The starting design is an antibody Fv set against an Imm1 family immunity protein from Archangium sp., possibly a single domain of it. All structures and binding effects here are computed, and only experiments could confirm them.

Target sequence: MTVVKRLIEECWEGVRNLECVRENPDPLDVAQAIRRLDQRRHTLVALEADSEAHMLVGGGNGDYVISATLDGLTFLNLVTAPVHQRDVKVVVGGQDGLYAPHLIIAQDAALKAALTFTERGQLDPRFRWESR

Starting design: VH: DVQLQESGPSLVKPSQTLSLTCSVTGDSITSGAWSWIRKFPGNRLEYMGFVSDRGTASYNPSLKSRISITRDTSKNQYYLDLNSVTTEDTATYYCANLNRGYWGQGTLVTVSA VL: DIVLTQSPATLSVTPGNSVSLSCRASQSVLKFLHWYQQKSHESPRLLIKYASKRMSGIPSRFSGSGSGTDFTLSINSVETEDFGMYFCQQGLVILATFGGGTKLEIK

The predicted pose of the binder on its target:
Amino acid sequence: MTVVKRLIEECWEGVRNLECVRENPDPLDVAQAIRRLDQRRHTLVALEADSEAHMLVGGGNGDYVISATLDGLTFLNLVTAPVHQRDVKVVVGGQDGLYAPHLIIAQDAALKAALTFTERGQLDPRFRWESR
Amino acid sequence: DVQLQESGPSLVKPSQTLSLTCSVTGDSITSGAWSWIRKFPGNRLEYMGFVSDRGTASYNPSLKSRISITRDTSKNQYYLDLNSVTTEDTATYYCANLNRGYWGQGTLVTVSA
Amino acid sequence: DIVLTQSPATLSVTPGNSVSLSCRASQSVLKFLHWYQQKSHESPRLLIKYASKRMSGIPSRFSGSGSGTDFTLSINSVETEDFGMYFCQQGLVILATFGGGTKLEIK
Repeated sequence: MTVVKRLIEECWEGVRNLECVRENPDPLDVAQAIRRLDQRRHTLVALEADSEAHMLVGGGNGDYVISATLDGLTFLNLVTAPVHQRDVKVVVGGQDGLYAPHLIIAQDAALKAALTFTERGQLDPRFRWESR
Repeated sequence: DVQLQESGPSLVKPSQTLSLTCSVTGDSITSGAWSWIRKFPGNRLEYMGFVSDRGTASYNPSLKSRISITRDTSKNQYYLDLNSVTTEDTATYYCANLNRGYWGQGTLVTVSA
Repeated sequence: DIVLTQSPATLSVTPGNSVSLSCRASQSVLKFLHWYQQKSHESPRLLIKYASKRMSGIPSRFSGSGSGTDFTLSINSVETEDFGMYFCQQGLVILATFGGGTKLEIK
């Protein structure tokens, strides 16, 4: 039984960017949605609990930005030792952003953080989190 | 109660650097993230960027590399530097914590020769 | 990019009447749409978070609805202190964007 009750991602009717909702997603659904991220037609995966807690995974093609809240009041980004030497342009939710290198997360870390949140409703303690 | 107060010059000449200070009382700036937002004549709001609880910053790409947001935790202040200003940077500048809904009173900065 | 379009630009109303203000997003922002009020010479005041969650201390005559791309702020029985600017803001991504605002003025 998982804590996340809704998975939301972009879907497209022609040029219209719509939301598609999957109720009661399993861990495979979550992983597949994150793997679909390409910074073009798929730029955001939202994972919602019934509480105020949610996680947003944006980007794609190897560069991800992860934010989360457990209470709707404190918002955190997953952070890492930087690989990039300059700020990185990443598309999240259809919007270009220029992000500090320590905010740019590799796919395997994004998957691990998202699966921990999906299953347990927790910020994965193996990673560091920074307020935004 | 938490209060945010902007301070700095009200008039800046084109090509100069606009520098503003936000003084925060009632909360530590290390407790969350703190933003700069500006309102142009005509009431358009633009989110400029923020500094995190760890002191790192993220910026609106429309401001490219002209913007720097920094902080001094010993003074409980954070700062905006906007380089190479033009008359199009004339706006009311706000410091804010959007997650908590805290805003300063705003300070009008006019860029004029 | 996520563009928020507010309509109408100006709304004239007699106190006591009810109004609705529209915010439309260029793509889905899910429920992450927030409403602010800004009166002359004051800072913005957060009214509604997450499309419909009224903030503490905000009068019950304010309500919000919508999800995805179409959002509405409703004010039942407008009072004289309600006149001013209203902005929507998307909170979906780290870097927020704001609507162009609706001016609520006395008829």

Residues are numbered sequentially along each chain, not by an antibody scheme. The heavy chain meets the target's C-terminal end: heavy-chain Ser52, Arg54 and Thr56 gather around target Glu130, Asp53 hydrogen-bonds to target Ser131, and Phe50 lies against target Arg132. In CDR-L3, light-chain Leu92, Val93 and Ile94 rest on target Leu44, Val92 and Tyr99, respectively. Each trial is compared with the template, the best design up to that point.

## Trial 1: light-chain position 92

With light-chain p.Leu92Phe in place, predicted binding falls sharply. Leu92 sits against target Leu44, whereas the variant cannot be placed reliably on the target. Phenylalanine is also hydrophobic, but its larger, rigid ring may be awkward to accommodate here. The starting design remains the template.

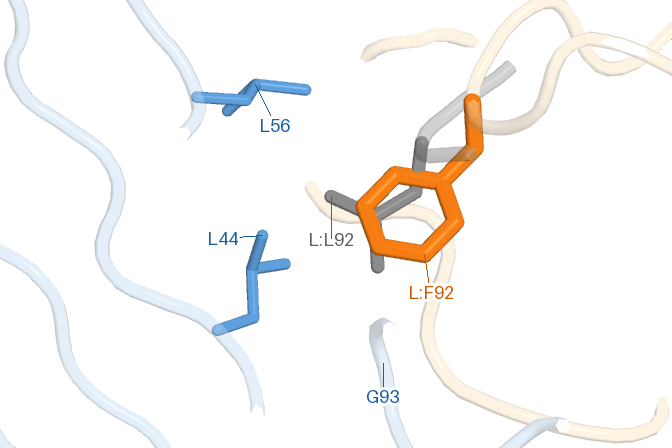
Light-chain p.Leu92Phe near target Leu44, Leu56 and Gly93, with the old side chain gray, the new one orange and target residues blue. Each close-up shows one of several predicted models, with close polar atoms joined by dashes; the text follows the consensus of the predictions, so the two can differ.

## Trial 2: heavy-chain position 58

Note: heavy-chain p.Ser58Tyr is expected to leave the complex about as strong as before. This CDR-H2 serine only grazes target Leu103. Tyrosine reaches farther, lying against target Leu103 and Glu130 and hydrogen-bonding to His102 and Glu130. However, heavy-chain Arg54 loses its salt bridge to Glu130, and heavy-chain Thr56 no longer rests on His102. Gains and losses may cancel, and the swap is not kept.

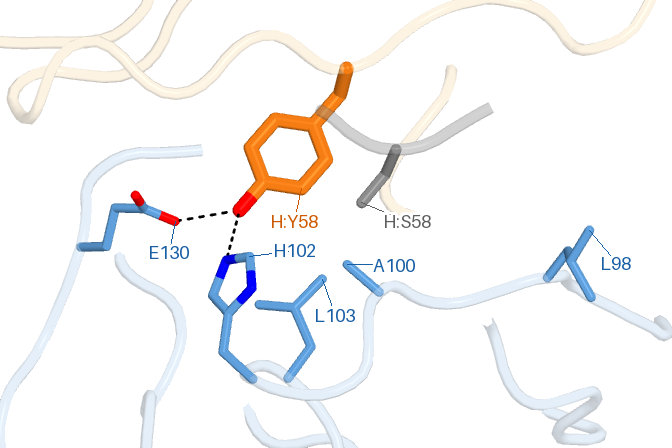
Heavy-chain p.Ser58Tyr with target His102, Leu103 and Glu130.

## Trial 3: heavy-chain position 53

It seems from the prediction that heavy-chain p.Asp53Phe is highly unfavorable to binding. Asp53, in CDR-H2, lies close to the like charge of target Glu130, but it also hydrogen-bonds to both the backbone and side chain of target Ser131. The variant has no dependable pose. Losing the carboxylate's hydrogen bonds probably costs more than removing the repulsion saves. The template stands.

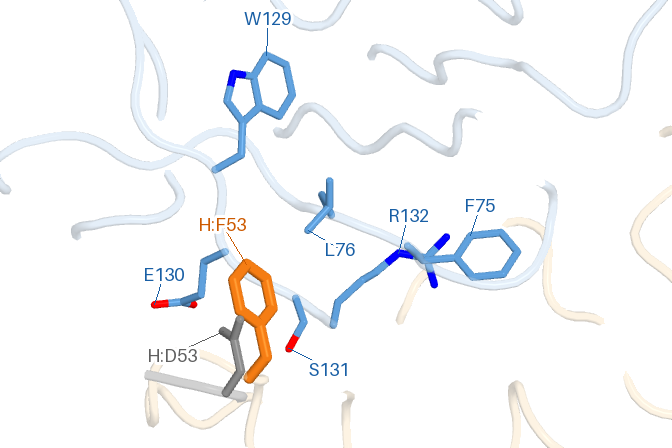
Heavy-chain p.Asp53Phe laid onto the template's pose, near target Glu130, Ser131 and Arg132.

## Trial 4: light-chain position 97

According to the structural model, light-chain p.Thr97Tyr leaves binding essentially unaffected. The CDR-L3 threonine just brushes target Gln95, while the tyrosine settles against it. Across the interface, heavy-chain Asp53 and Arg54 lose their packing and salt bridge, respectively, with target Glu130. The added contact brings no net gain, and the swap is dropped.

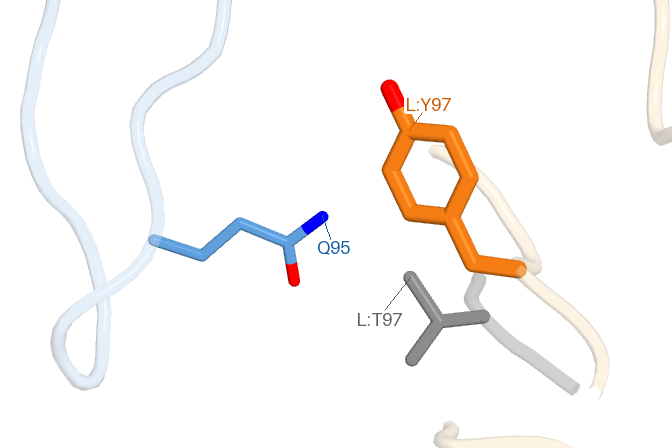
Light-chain p.Thr97Tyr beside target Gln95.

## Trial 5: light-chain position 92

With light-chain p.Leu92Pro in place, computed binding stays roughly level. The contact with target Leu44 disappears, and the proline's backbone hydrogen-bonds to target Arg132. Light-chain Lys53 also moves against target Glu52. Leucine's contact thus appears replaceable, and this position may take a compact side chain more readily than an aromatic one. The template keeps Leu92.

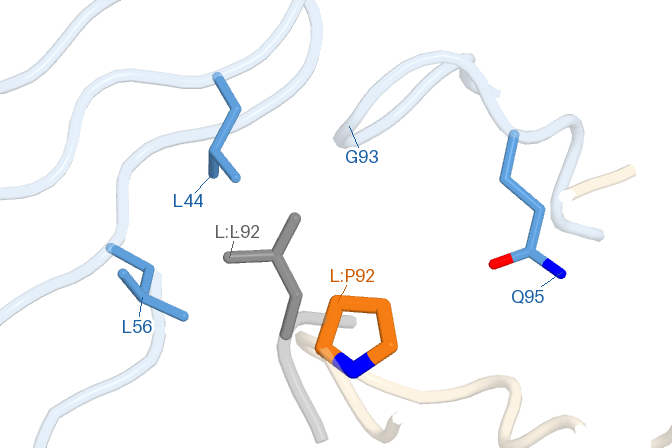
Light-chain p.Leu92Pro with target Leu44, Leu56, Gly93 and Gln95.

## Trial 6: heavy-chain positions 58 and 99, light-chain position 32

Note: heavy-chain p.Ser58Tyr and p.Asn99Ser, together with light-chain p.Phe32Leu, are expected to make little difference to the strength of the complex. Tyr58 repeats its contacts from trial 2, and heavy-chain Arg54 again loses its salt bridge. In CDR-H3, Asn99 touches target Phe75 and bonds to the backbone of Arg132, while the shorter serine bonds to the backbone of target Leu73 instead.

In CDR-L1, Phe32 lies against target His54, but leucine only skims His54 and Leu56. Heavy-chain Lys64 gains a salt bridge to target Asp87. The separate effects cannot be untangled, and the set is not carried forward.

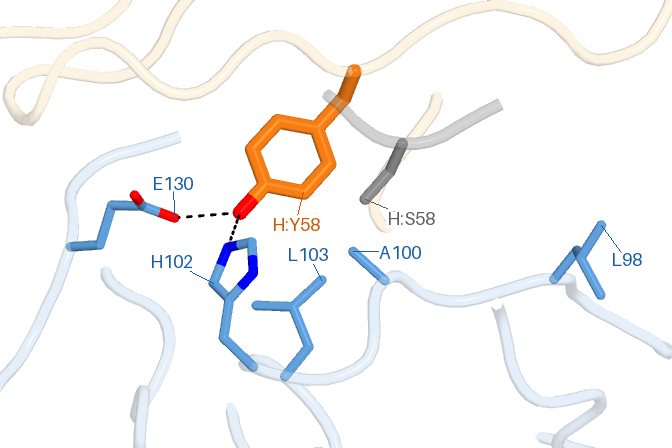
Heavy-chain p.Ser58Tyr, one of this trial's swaps, with target His102, Leu103 and Glu130.

## Trial 7: heavy-chain position 32, light-chain positions 28 and 94

It seems that heavy-chain p.Gly32Pro with light-chain p.Ser28Asp and p.Ile94Pro is very unfavorable to predicted binding. In the template, Gly32 of CDR-H1 lies at the edge of target Ser131, Ser28 of CDR-L1 hydrogen-bonds to target Glu19, and Ile94 contacts target Tyr99 and Arg132.

No trustworthy arrangement emerges for the variant. The prolines could distort their loops, and the aspartate could repel Glu19, but no single swap can be blamed. None is kept.

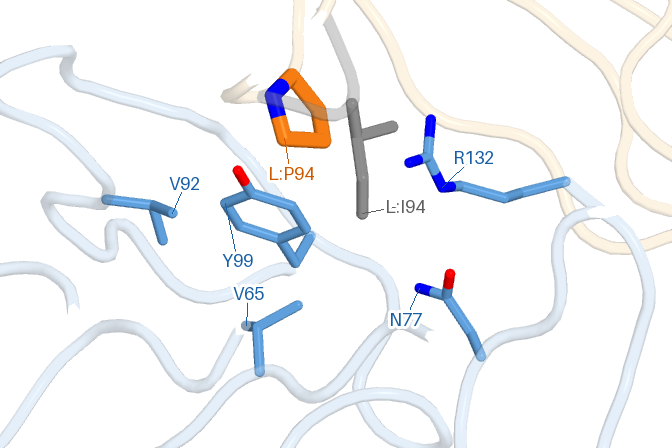
Light-chain p.Ile94Pro laid onto the template's pose, near target Val92, Tyr99 and Arg132.

## Trial 8: heavy-chain positions 54, 56 and 58

According to the structural model, heavy-chain p.Arg54Tyr, p.Thr56Asn and p.Ser58Tyr together increase binding. Arg54 forms a salt bridge with target Glu130 but also sits near the positive charge of target Arg128. The uncharged Tyr54 lies along target Arg128, Trp129 and Glu130 and hydrogen-bonds to the Trp129 backbone.

Asn56 keeps threonine's hydrogen bond to Glu130 while giving up target His102. Tyr58 bonds to both and also touches target Leu103. Tyr58 alone brought no predicted gain, so the benefit may come from pairing it with a residue 54 that needs no salt bridge. All three swaps enter the template.

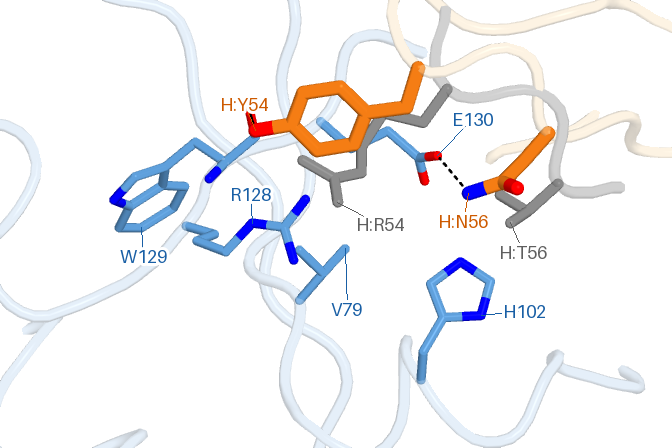
Heavy-chain p.Arg54Tyr and p.Thr56Asn with target His102, Arg128, Trp129 and Glu130.

## Trial 9: heavy-chain position 53

With heavy-chain p.Asp53Gly in place, modelled binding drops steeply. In the current template, Asp53 still nestles against target Ser131 and hydrogen-bonds to it. The glycine variant has no convincing pose. Since both a large ring and no side chain fare badly, the likely common cause is the loss of aspartate's polar grip. Asp53 stays.

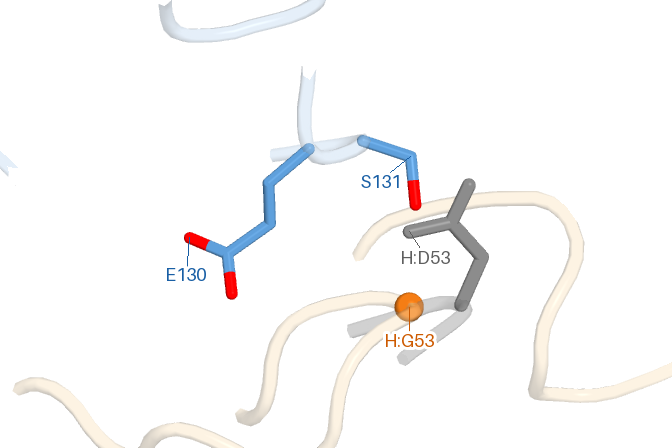
Heavy-chain p.Asp53Gly beside target Glu130 and Ser131.

## Trial 10: heavy-chain positions 33, 54 and 58

Note: heavy-chain p.Ala33Phe, p.Tyr54Asn and p.Tyr58Arg are together expected to weaken the complex greatly. Ala33, in CDR-H1, fits against target Ser131 and Arg132, while the two tyrosines flank target Glu130. The variant's position on the target is too uncertain to assign contacts. Phenylalanine may crowd the space that alanine fills, and the other swaps remove broad aromatic surfaces, though their shares of the loss are unknown. The template is unchanged.

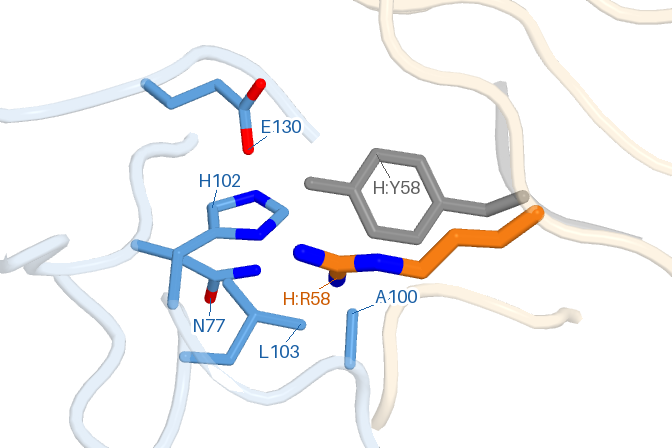
Heavy-chain p.Tyr58Arg laid onto the template's pose, near target His102, Leu103 and Glu130.

## Trial 11: heavy-chain position 101

It seems that heavy-chain p.Gly101Ala, when placed in the template, is favorable to computed binding. Neither residue at this CDR-H3 position makes a persistent contact with the target, so contacts do not explain the result. Alanine allows fewer backbone conformations and might steady the loop, but that is conjecture. Ala101 joins the template.

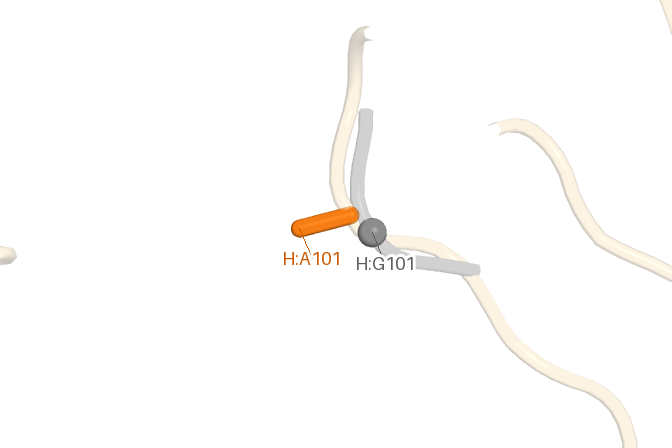
Heavy-chain p.Gly101Ala, with no target residue close enough to be drawn.

## Trial 12: light-chain position 92

According to the structural model, light-chain p.Leu92Phe decreases binding in this template too, though less severely than in trial 1. The ring keeps leucine's contact with target Leu44 and adds Leu56, and light-chain Tyr50 gains contact with target Phe75.

Meanwhile, heavy-chain Tyr58 leaves target Leu103, heavy-chain Lys64 loses a salt bridge to target Asp87, and light-chain Gln27 loses a bond to the target's Gly94 backbone. Making room for the ring may shift the wider interface. Leu92 is retained.

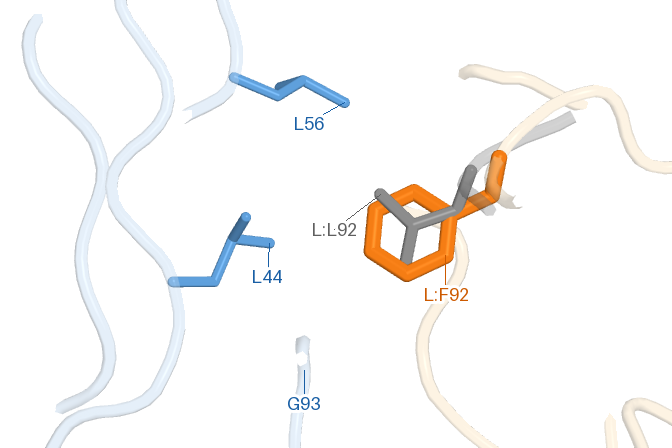
Light-chain p.Leu92Phe with target Leu44, Leu56 and Gly93.

## Trial 13: light-chain position 93

With light-chain p.Val93Leu in place, predicted binding rises markedly. Valine reaches only target Val92. The longer leucine touches target Val65, Val92 and Tyr99, and its backbone hydrogen-bonds to target Arg132. It probably fills a hydrophobic recess that valine leaves partly empty.

Nearby, light-chain Ser26 gains a bond to target Gln95, and light-chain Gln27 trades the target's Gly94 backbone for that of Val92 while resting on Gly93. Light-chain Ile2 leaves target Gln95, and heavy-chain Tyr58 leaves target Leu103. Leu93 becomes part of the template.

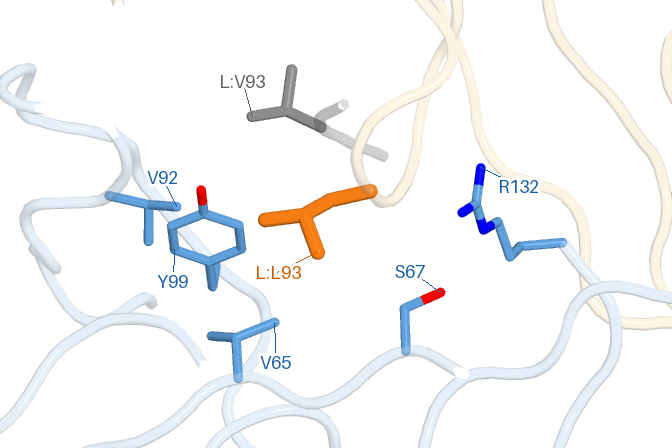
Light-chain p.Val93Leu with target Val65, Val92, Tyr99 and Arg132.

## Trial 14: heavy-chain position 56

Note: heavy-chain p.Asn56Thr is expected to leave the strength of the complex nearly unchanged. The swap restores the starting residue, and both side chains hydrogen-bond to target Glu130. This suggests that the gain in trial 8 owes more to Tyr54, perhaps together with Tyr58, than to asparagine. The template keeps Asn56.

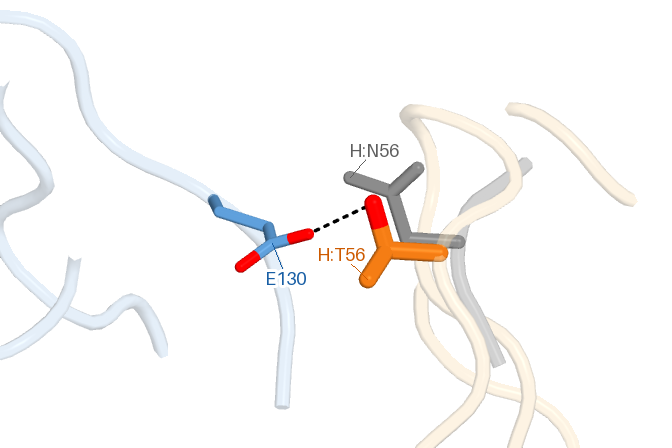
Heavy-chain p.Asn56Thr beside target Glu130.

## The resulting design

The best design is the template from trial 13. It carries heavy-chain p.Arg54Tyr, p.Thr56Asn, p.Ser58Tyr and p.Gly101Ala, plus light-chain p.Val93Leu. Its interface is modelled with confidence, and its predicted binding is far better than that of the starting design.

Final design: VH: DVQLQESGPSLVKPSQTLSLTCSVTGDSITSGAWSWIRKFPGNRLEYMGFVSDYGNAYYNPSLKSRISITRDTSKNQYYLDLNSVTTEDTATYYCANLNRAYWGQGTLVTVSA VL: DIVLTQSPATLSVTPGNSVSLSCRASQSVLKFLHWYQQKSHESPRLLIKYASKRMSGIPSRFSGSGSGTDFTLSINSVETEDFGMYFCQQGLLILATFGGGTKLEIK

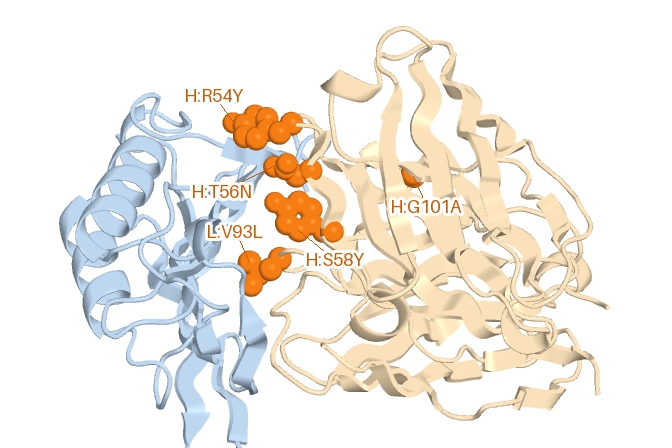
The whole final complex, with the target pale blue, the binder pale orange and side chains that differ from the start as orange spheres.

## What this target wants

Along target residues Arg128 to Arg132, the predictions favor hydrogen bonds combined with aromatic packing. That means aspartate at heavy-chain 53 for target Ser131, tyrosines at heavy-chain 54 and 58 together around target Glu130, and a small hydrogen-bonding residue, asparagine or threonine, at heavy-chain 56. Away from the contact surface, they prefer alanine to glycine at heavy-chain 101.

On the light-chain side, they favor aliphatic side chains in CDR-L3. Leu93 against target Val65, Val92 and Tyr99 gives the largest predicted gain, while position 92 accepts leucine or proline.

The predictions argue against replacing heavy-chain Asp53 or placing phenylalanine at light-chain 92. Bulk at heavy-chain 33, prolines at heavy-chain 32 and light-chain 94, and an acid facing target Glu19 are also suspect, although each was tried only in combination. Extra contacts alone do not ensure better predicted binding, since several swaps gain them locally while losing others elsewhere.